Biochemist: The target is the phosphatase domain-containing polynucleotide kinase (PNKP) protein from the phage family Drexlerviridae, possibly just one domain of it. Where does our minibinder sit on it?

Target sequence: MIYVFDIDGTIANNEHRSHLLPSSDLHLTSSWKDYNKACSGDSPIIPMIKMMNALAESSQVYIMTSRSDEVEWRTLEWLQDNDVEYDSIYMRSRHDNRKDYKIKEEWLNEISGGYKGNVVIFEDNPKVIKHLRSRGYTVMAVCEYEELPKDCESHGE

Starting binder: NARRRDIDRILALIREYGARYGSDDDNMSPEFKSLLDQAQDELHLGDYSEAEDDRIIARMRAAVERGR

Predicted structure:
Amino acid sequence: MIYVFDIDGTIANNEHRSHLLPSSDLHLTSSWKDYNKACSGDSPIIPMIKMMNALAESSQVYIMTSRSDEVEWRTLEWLQDNDVEYDSIYMRSRHDNRKDYKIKEEWLNEISGGYKGNVVIFEDNPKVIKHLRSRGYTVMAVCEYEELPKDCESHGE
Amino acid sequence: NARRRDIDRILALIREYGARYGSDDDNMSPEFKSLLDQAQDELHLGDYSEAEDDRIIARMRAAVERGR
Repeated sequence: MIYVFDIDGTIANNEHRSHLLPSSDLHLTSSWKDYNKACSGDSPIIPMIKMMNALAESSQVYIMTSRSDEVEWRTLEWLQDNDVEYDSIYMRSRHDNRKDYKIKEEWLNEISGGYKGNVVIFEDNPKVIKHLRSRGYTVMAVCEYEELPKDCESHGE
Repeated sequence: NARRRDIDRILALIREYGARYGSDDDNMSPEFKSLLDQAQDELHLGDYSEAEDDRIIARMRAAVERGR
């Protein structure tokens, strides 16, 4: 079994940097530069990290994040500071402006070798969850909503 | 594993550089930024090279001492 974890909203709380979200050109990876650079300040989602580390004792655990690889060293530092155990990390190239779900599907196809029954993905982004499920992947939705957020319905449509 | 060990060594150098010269990316010399980019590329190569990583790390150490 291969277990795949997202970072933002799955093992890291990024709410402190929401004010840095881009206001324009959301499709360009460069627009997210300031938002991504603040990732060093994210608080850990401890229960998720503990589950991830338990899985890593007996299984392969991969990280797949849509963060620009411009913040790879910051991300690796954060993972080290929070004792996150993983086998491999995939990050969006700073030159790649494709949608999150397209990039993540490409990586998942590479690691699964076409056998989707060997992979479980943990993800919080509703658009990514919906897309990967439609492609036949098993996706565990990390976020439990007390009520359905408006941006789950309209954001990124 | 050897990749994790090299990651830890590079992170220590990044922390030391930031402690001496400031943690803002704008305070990093072009040389140190270039060495970080080279180390990042090595991290993702399928063909691991301990000697190349050691060479990059030694140059990063020297850059930390120079501040440029």

Structural biologist: Mainly along the target helix carrying E72, W73, L76, E77, Q80 and D81, which faces the binder's first two helices. All structures and binding effects here are computed rather than measured.

Biochemist: Taking the start as the current lead, what does R4→F do in the binder's first helix?

Structural biologist: Predicted affinity is far lower. R4 only grazes target E85 and Y86, and the phenylalanine variant cannot be placed reliably on the target. Such light contacts don't explain the drop.

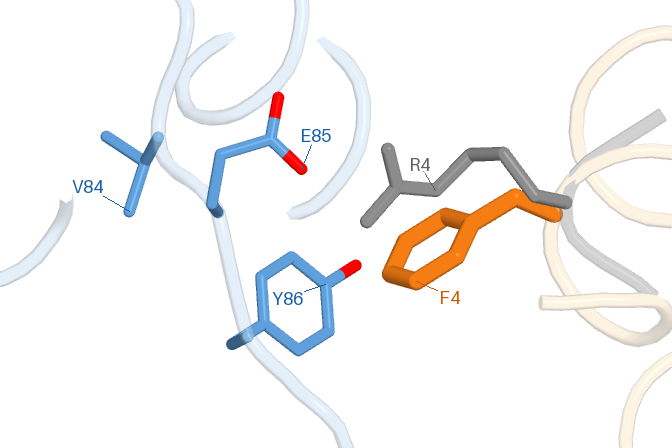
Binder R4→F overlaid on the earlier pose, with the old side chain gray, the new one orange, and target V84, E85 and Y86 blue. Only one of the repeated predictions is pictured each time, with dashes for its possible hydrogen bonds; some don't hold up in repeat predictions, and the text doesn't count them.

Biochemist: What about I7→F/R15→D?

Structural biologist: That candidate ranks far lower, with no dependable binding arrangement. I7 rests against target L76, while R15 forms salt bridges with E77 and D81 and hydrogen-bonds to Q80. Aspartate would plausibly repel that acidic patch, though the bulkier residue at 7 may share the blame.

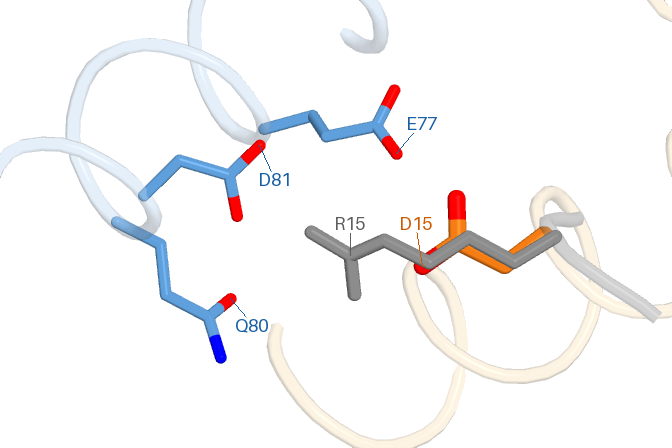
Binder R15→D with target E77, Q80 and D81.

Biochemist: And I14→V/E42→L?

Structural biologist: Predicted affinity is essentially unchanged, so the start remains the current lead. The shorter valine loses I14's packing against target W73. Position 42, in the second helix, has no lasting contact with the target in either form.

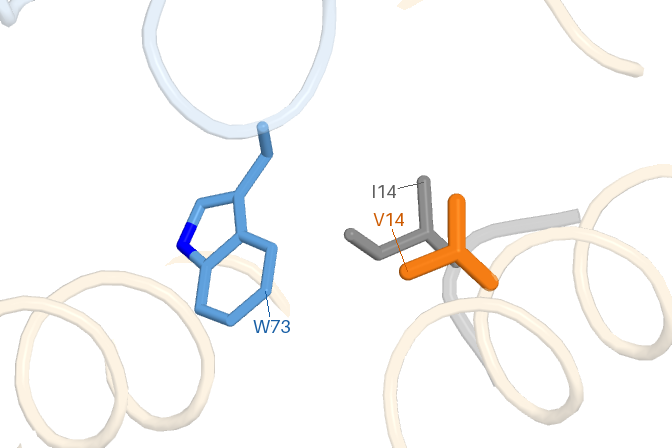
Binder I14→V with target W73.

Biochemist: How does L11→W fare?

Structural biologist: It ranks far below the current lead. L11 nestles against target L76, E77 and Q80, and with tryptophan the binder's placement becomes uncertain. The double ring is probably too large for that space between helices.

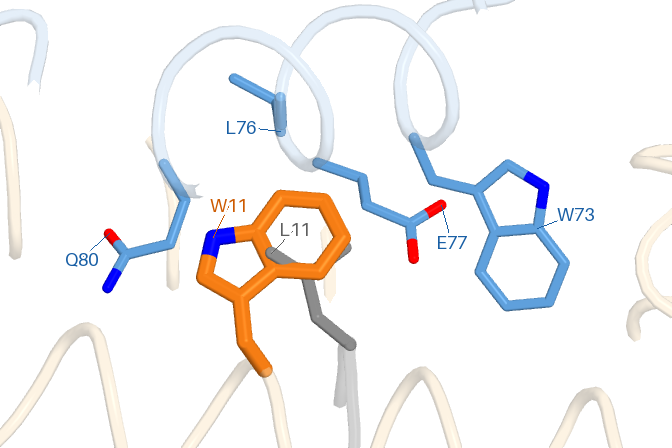
Binder L11→W with target W73, L76, E77 and Q80.

Biochemist: And in combination, as R4→N/L11→W?

Structural biologist: Again predicted affinity falls sharply, and no convincing complex emerges. Tryptophan alone already does that, so I can't tell what replacing R4, beside target E85 and Y86, contributes.

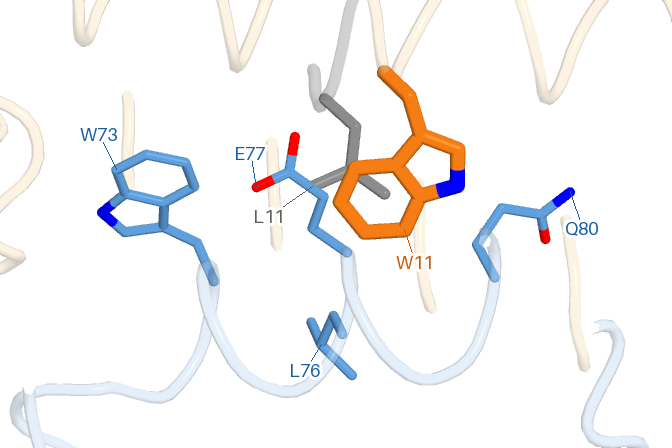
Binder L11→W amid target W73, L76, E77 and Q80.

Biochemist: What does I14→V do by itself?

Structural biologist: It ranks lower. Valine is a carbon short of isoleucine and no longer stays against target W73, which likely costs hydrophobic contact. E42→L apparently offsets this in the earlier pair, though the contacts don't show how.

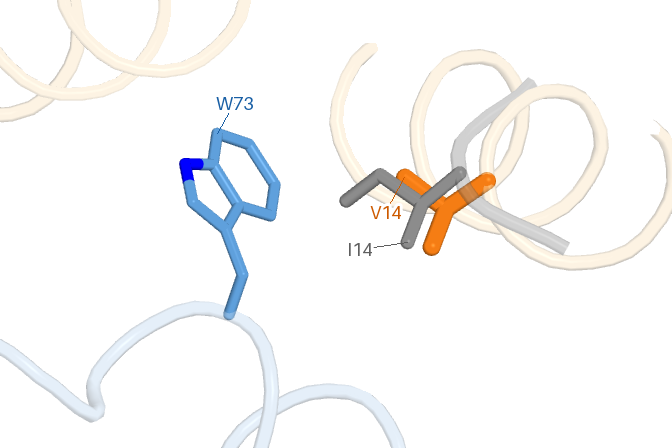
Binder I14→V near target W73.

Biochemist: How about L11→K/D25→E?

Structural biologist: Much lower predicted affinity, and no trustworthy pose. Lysine brings a charge to where leucine covers target L76. D25, in a binder loop, forms salt bridges with target K37 and R74, and glutamate keeps the charge but changes the reach. I suspect the lysine, but the effects aren't separated.

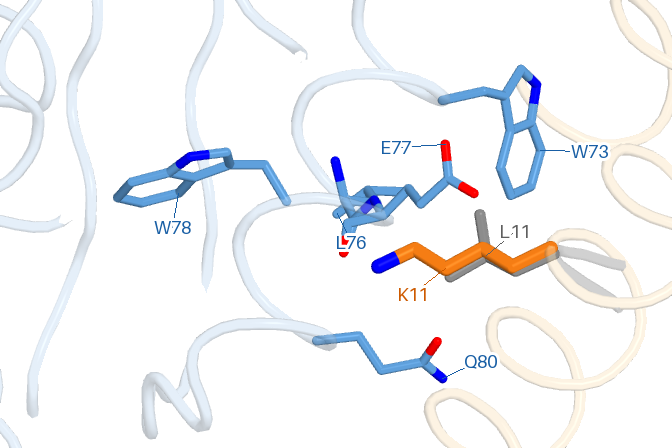
Binder L11→K overlaid on the earlier pose, with target W73, L76, E77, W78 and Q80.

Biochemist: What happens with I10→W/L11→F?

Structural biologist: The candidate ranks far lower. I10 lies against target W73, and L11 against L76, E77 and Q80. With both enlarged, the binder finds no clear seat, perhaps because neighboring rings crowd the target helix.

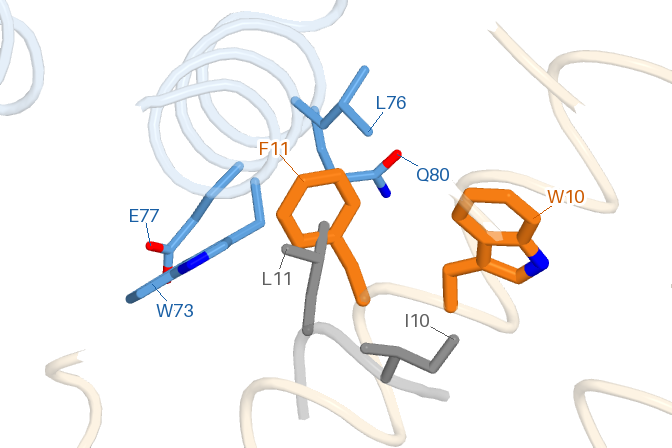
Binder I10→W/L11→F with target W73, L76, E77 and Q80.

Biochemist: And M28→W, in the loop between the first two helices?

Structural biologist: Predicted affinity is higher, and this becomes the current lead. Neither side chain touches the target consistently. Elsewhere, binder D26 gains a salt bridge with target K37, while binder I7 eases off L76. Tryptophan may act indirectly, by shaping the loop so that its aspartates meet the target's positive charges.

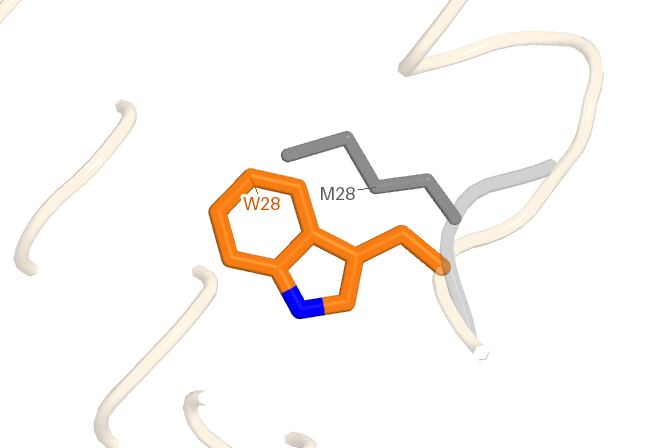
Binder M28→W, with no target residue close enough to draw.

Biochemist: With W28 carried forward, what does R4→E do?

Structural biologist: It drops far down the ranking, and its position on the target is unresolved. In the current lead, R4 leans on target Y86. Glutamate may lose that packing and be repelled by nearby target E85 and D87, although charge can't explain the earlier phenylalanine result.

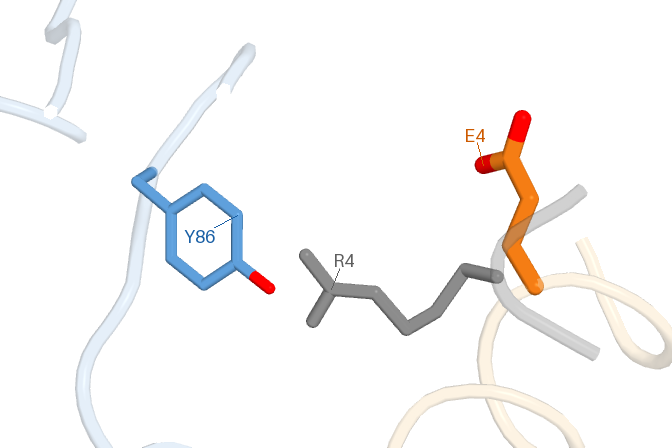
Binder R4→E overlaid on the earlier pose, with target Y86.

Biochemist: What about Q40→R/D41→E, in the second helix?

Structural biologist: This ranks higher, and both substitutions join the current lead. Q40 hydrogen-bonds to target E72, R94 and the D69 backbone, and packs against E72 and W73. R40 instead lies along D69 and E72 and forms a salt bridge with D69, despite approaching the positive R94. Position 41 has no stable target contact either way.

Binder D37 also gains a salt bridge with R94, and L11 reaches W73. Better charge pairing is a reasonable reading, but neither substitution is tested alone.

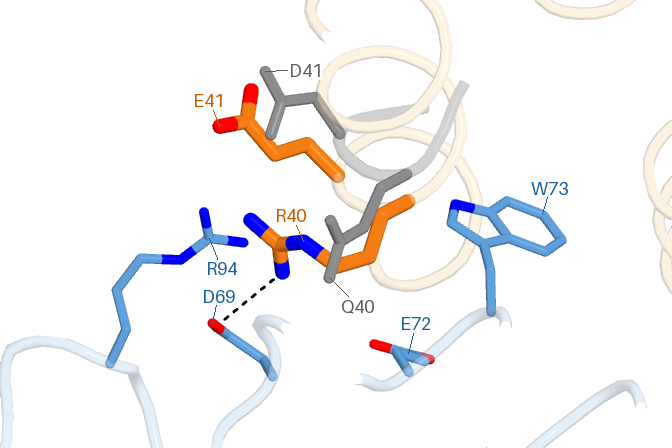
Binder Q40→R/D41→E with target D69, E72, W73 and R94.

Biochemist: How does L36→V compare?

Structural biologist: Its predicted affinity is far lower. Both residues pack against target W73 and keep a backbone hydrogen bond with it, so the contacts don't account for the loss. Valine may cover the ring less fully, and it generally suits helices less well.

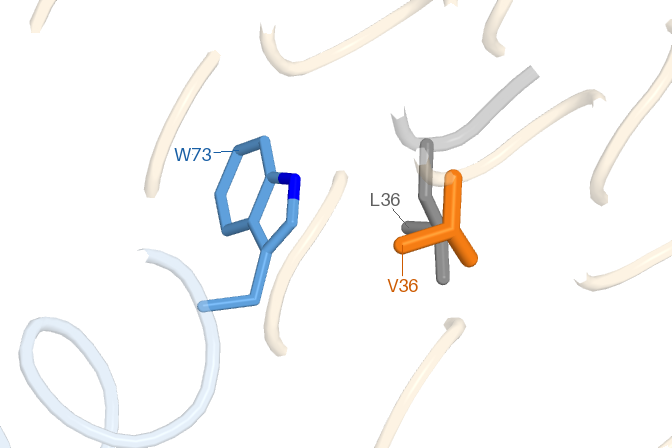
Binder L36→V with target W73.

Biochemist: And I7→M/H44→R?

Structural biologist: That pair ranks far lower. Methionine packs against target L76, which I7 now only brushes. Arginine exchanges H44's hydrogen bond and packing with target E72 for a salt bridge, while binder R15 loses its salt bridge to E77. The losses may outweigh the gains, and either substitution could be responsible.

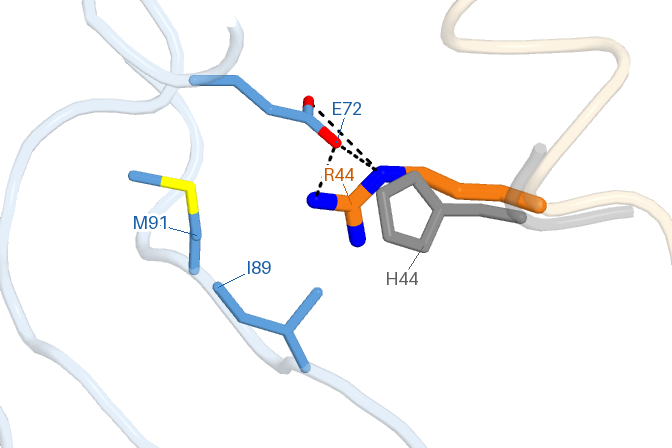
Binder H44→R with target E72, I89 and M91.

Biochemist: What comes of L11→V/L36→W?

Structural biologist: A large fall in predicted affinity. Valine still meets target L76 and E77, but not W73 or Q80. Tryptophan lies against E72 and W73 without the backbone hydrogen bond. The binder shifts, and its I10 loses packing with W73, R15 its hydrogen bond to Q80, and D37 its salt bridge with R94. Shrinking one side while enlarging the other may tilt the interface.

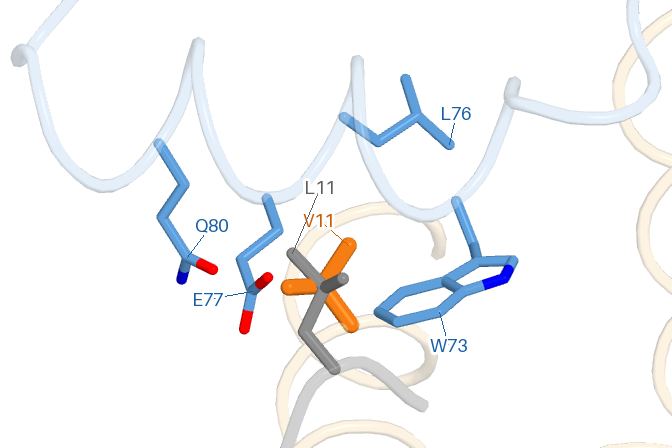
Binder L11→V with target W73, L76, E77 and Q80.

Biochemist: How about R4→F/D53→M?

Structural biologist: It ranks higher and becomes the current lead. F4 packs against target D87 as well as Y86, the arginine's partner. Binder I7 regains L76, and L11 leaves W73. Position 53, in the third helix, makes no persistent target contact before or after.

Broader packing by the ring may help, yet R4→F alone ranks far lower in the starting design. The difference could come from D53→M or from the substitutions already carried forward.

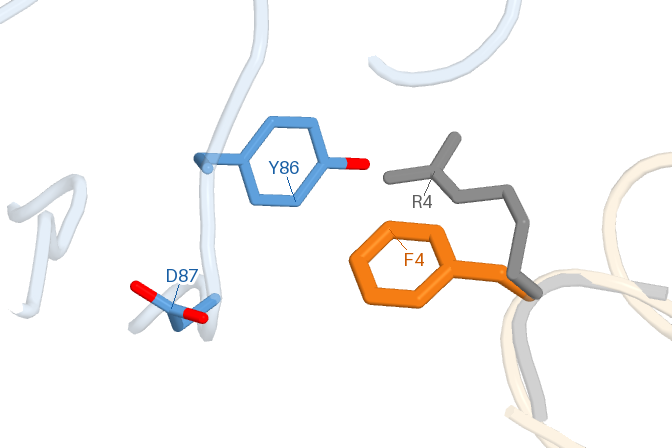
Binder R4→F with target Y86 and D87.

Biochemist: From there, what does F4→K/L11→T do?

Structural biologist: Predicted affinity is much lower. Lysine replaces the ring's packing with a salt bridge to target E85 and a hydrogen bond to the Y86 backbone. Threonine touches E77 and hydrogen-bonds to Q80 but loses L76, and binder R15 loses its own bond to Q80. The new polar contacts seem a poor exchange for hydrophobic packing.

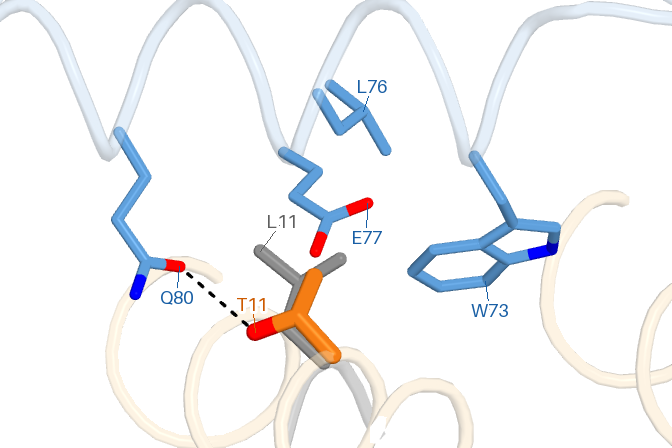
Binder L11→T with target W73, L76, E77 and Q80.

Biochemist: And L11→H?

Structural biologist: It ranks far below the current lead. Histidine still packs against target L76 and E77, and hydrogen-bonds to Q80 and the backbone of W73 and E77. Binder R15 again loses its bond to Q80. I infer that this spot favors leucine's shape and nonpolar surface over added hydrogen bonds.

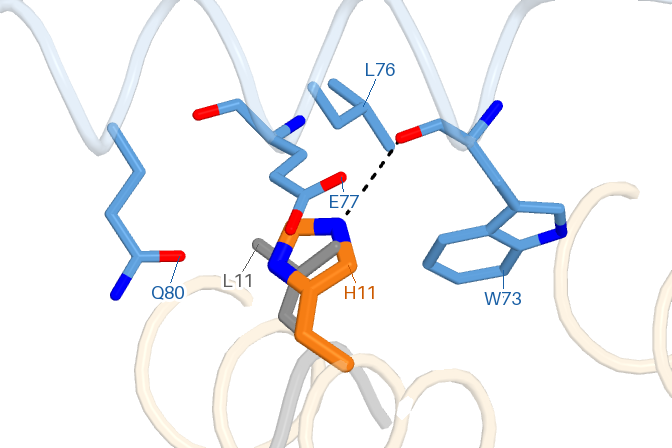
Binder L11→H with target W73, L76, E77 and Q80.

Biochemist: Which candidate is best overall?

Structural biologist: The one carrying R4→F/M28→W/Q40→R/D41→E/D53→M. It ranks far higher than the start, and its interface is predicted with confidence.

Its sequence: NARFRDIDRILALIREYGARYGSDDDNWSPEFKSLLDQAREELHLGDYSEAEMDRIIARMRAAVERGR

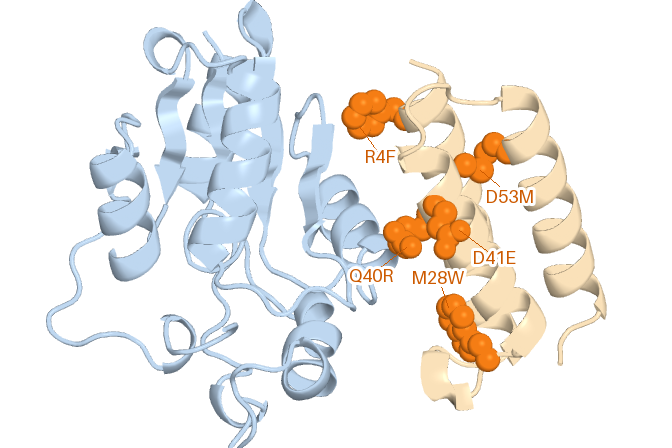
The whole final complex, with the target pale blue, the binder pale orange, and side chains that differ from the start as orange spheres.

Biochemist: So what does this target want from a binder?

Structural biologist: The predictions favor a closely fitted aliphatic center. Binder I10, I14, L36, A39 and L43 surround target W73, while I7 and L11 cover L76. Leucine is preferred at 11 and 36, and isoleucine at 14.

Around that center they favor complementary charges: binder R15 for target E77 and D81, D25 for K37 and R74, D26 for K37, D37 for R94, and R40 for D69. Binder D8 and H44 add hydrogen bonds to Q80 and E72, respectively. Tryptophan at 28 seems to help indirectly, and phenylalanine at 4, against target Y86, is favored only alongside the other retained substitutions.

They argue against aromatic, polar or smaller residues at 11, valine at 36 or on its own at 14, and negative charge at 4 or probably 15. An added salt bridge or hydrogen bond is not expected to help if it comes at the cost of the central packing.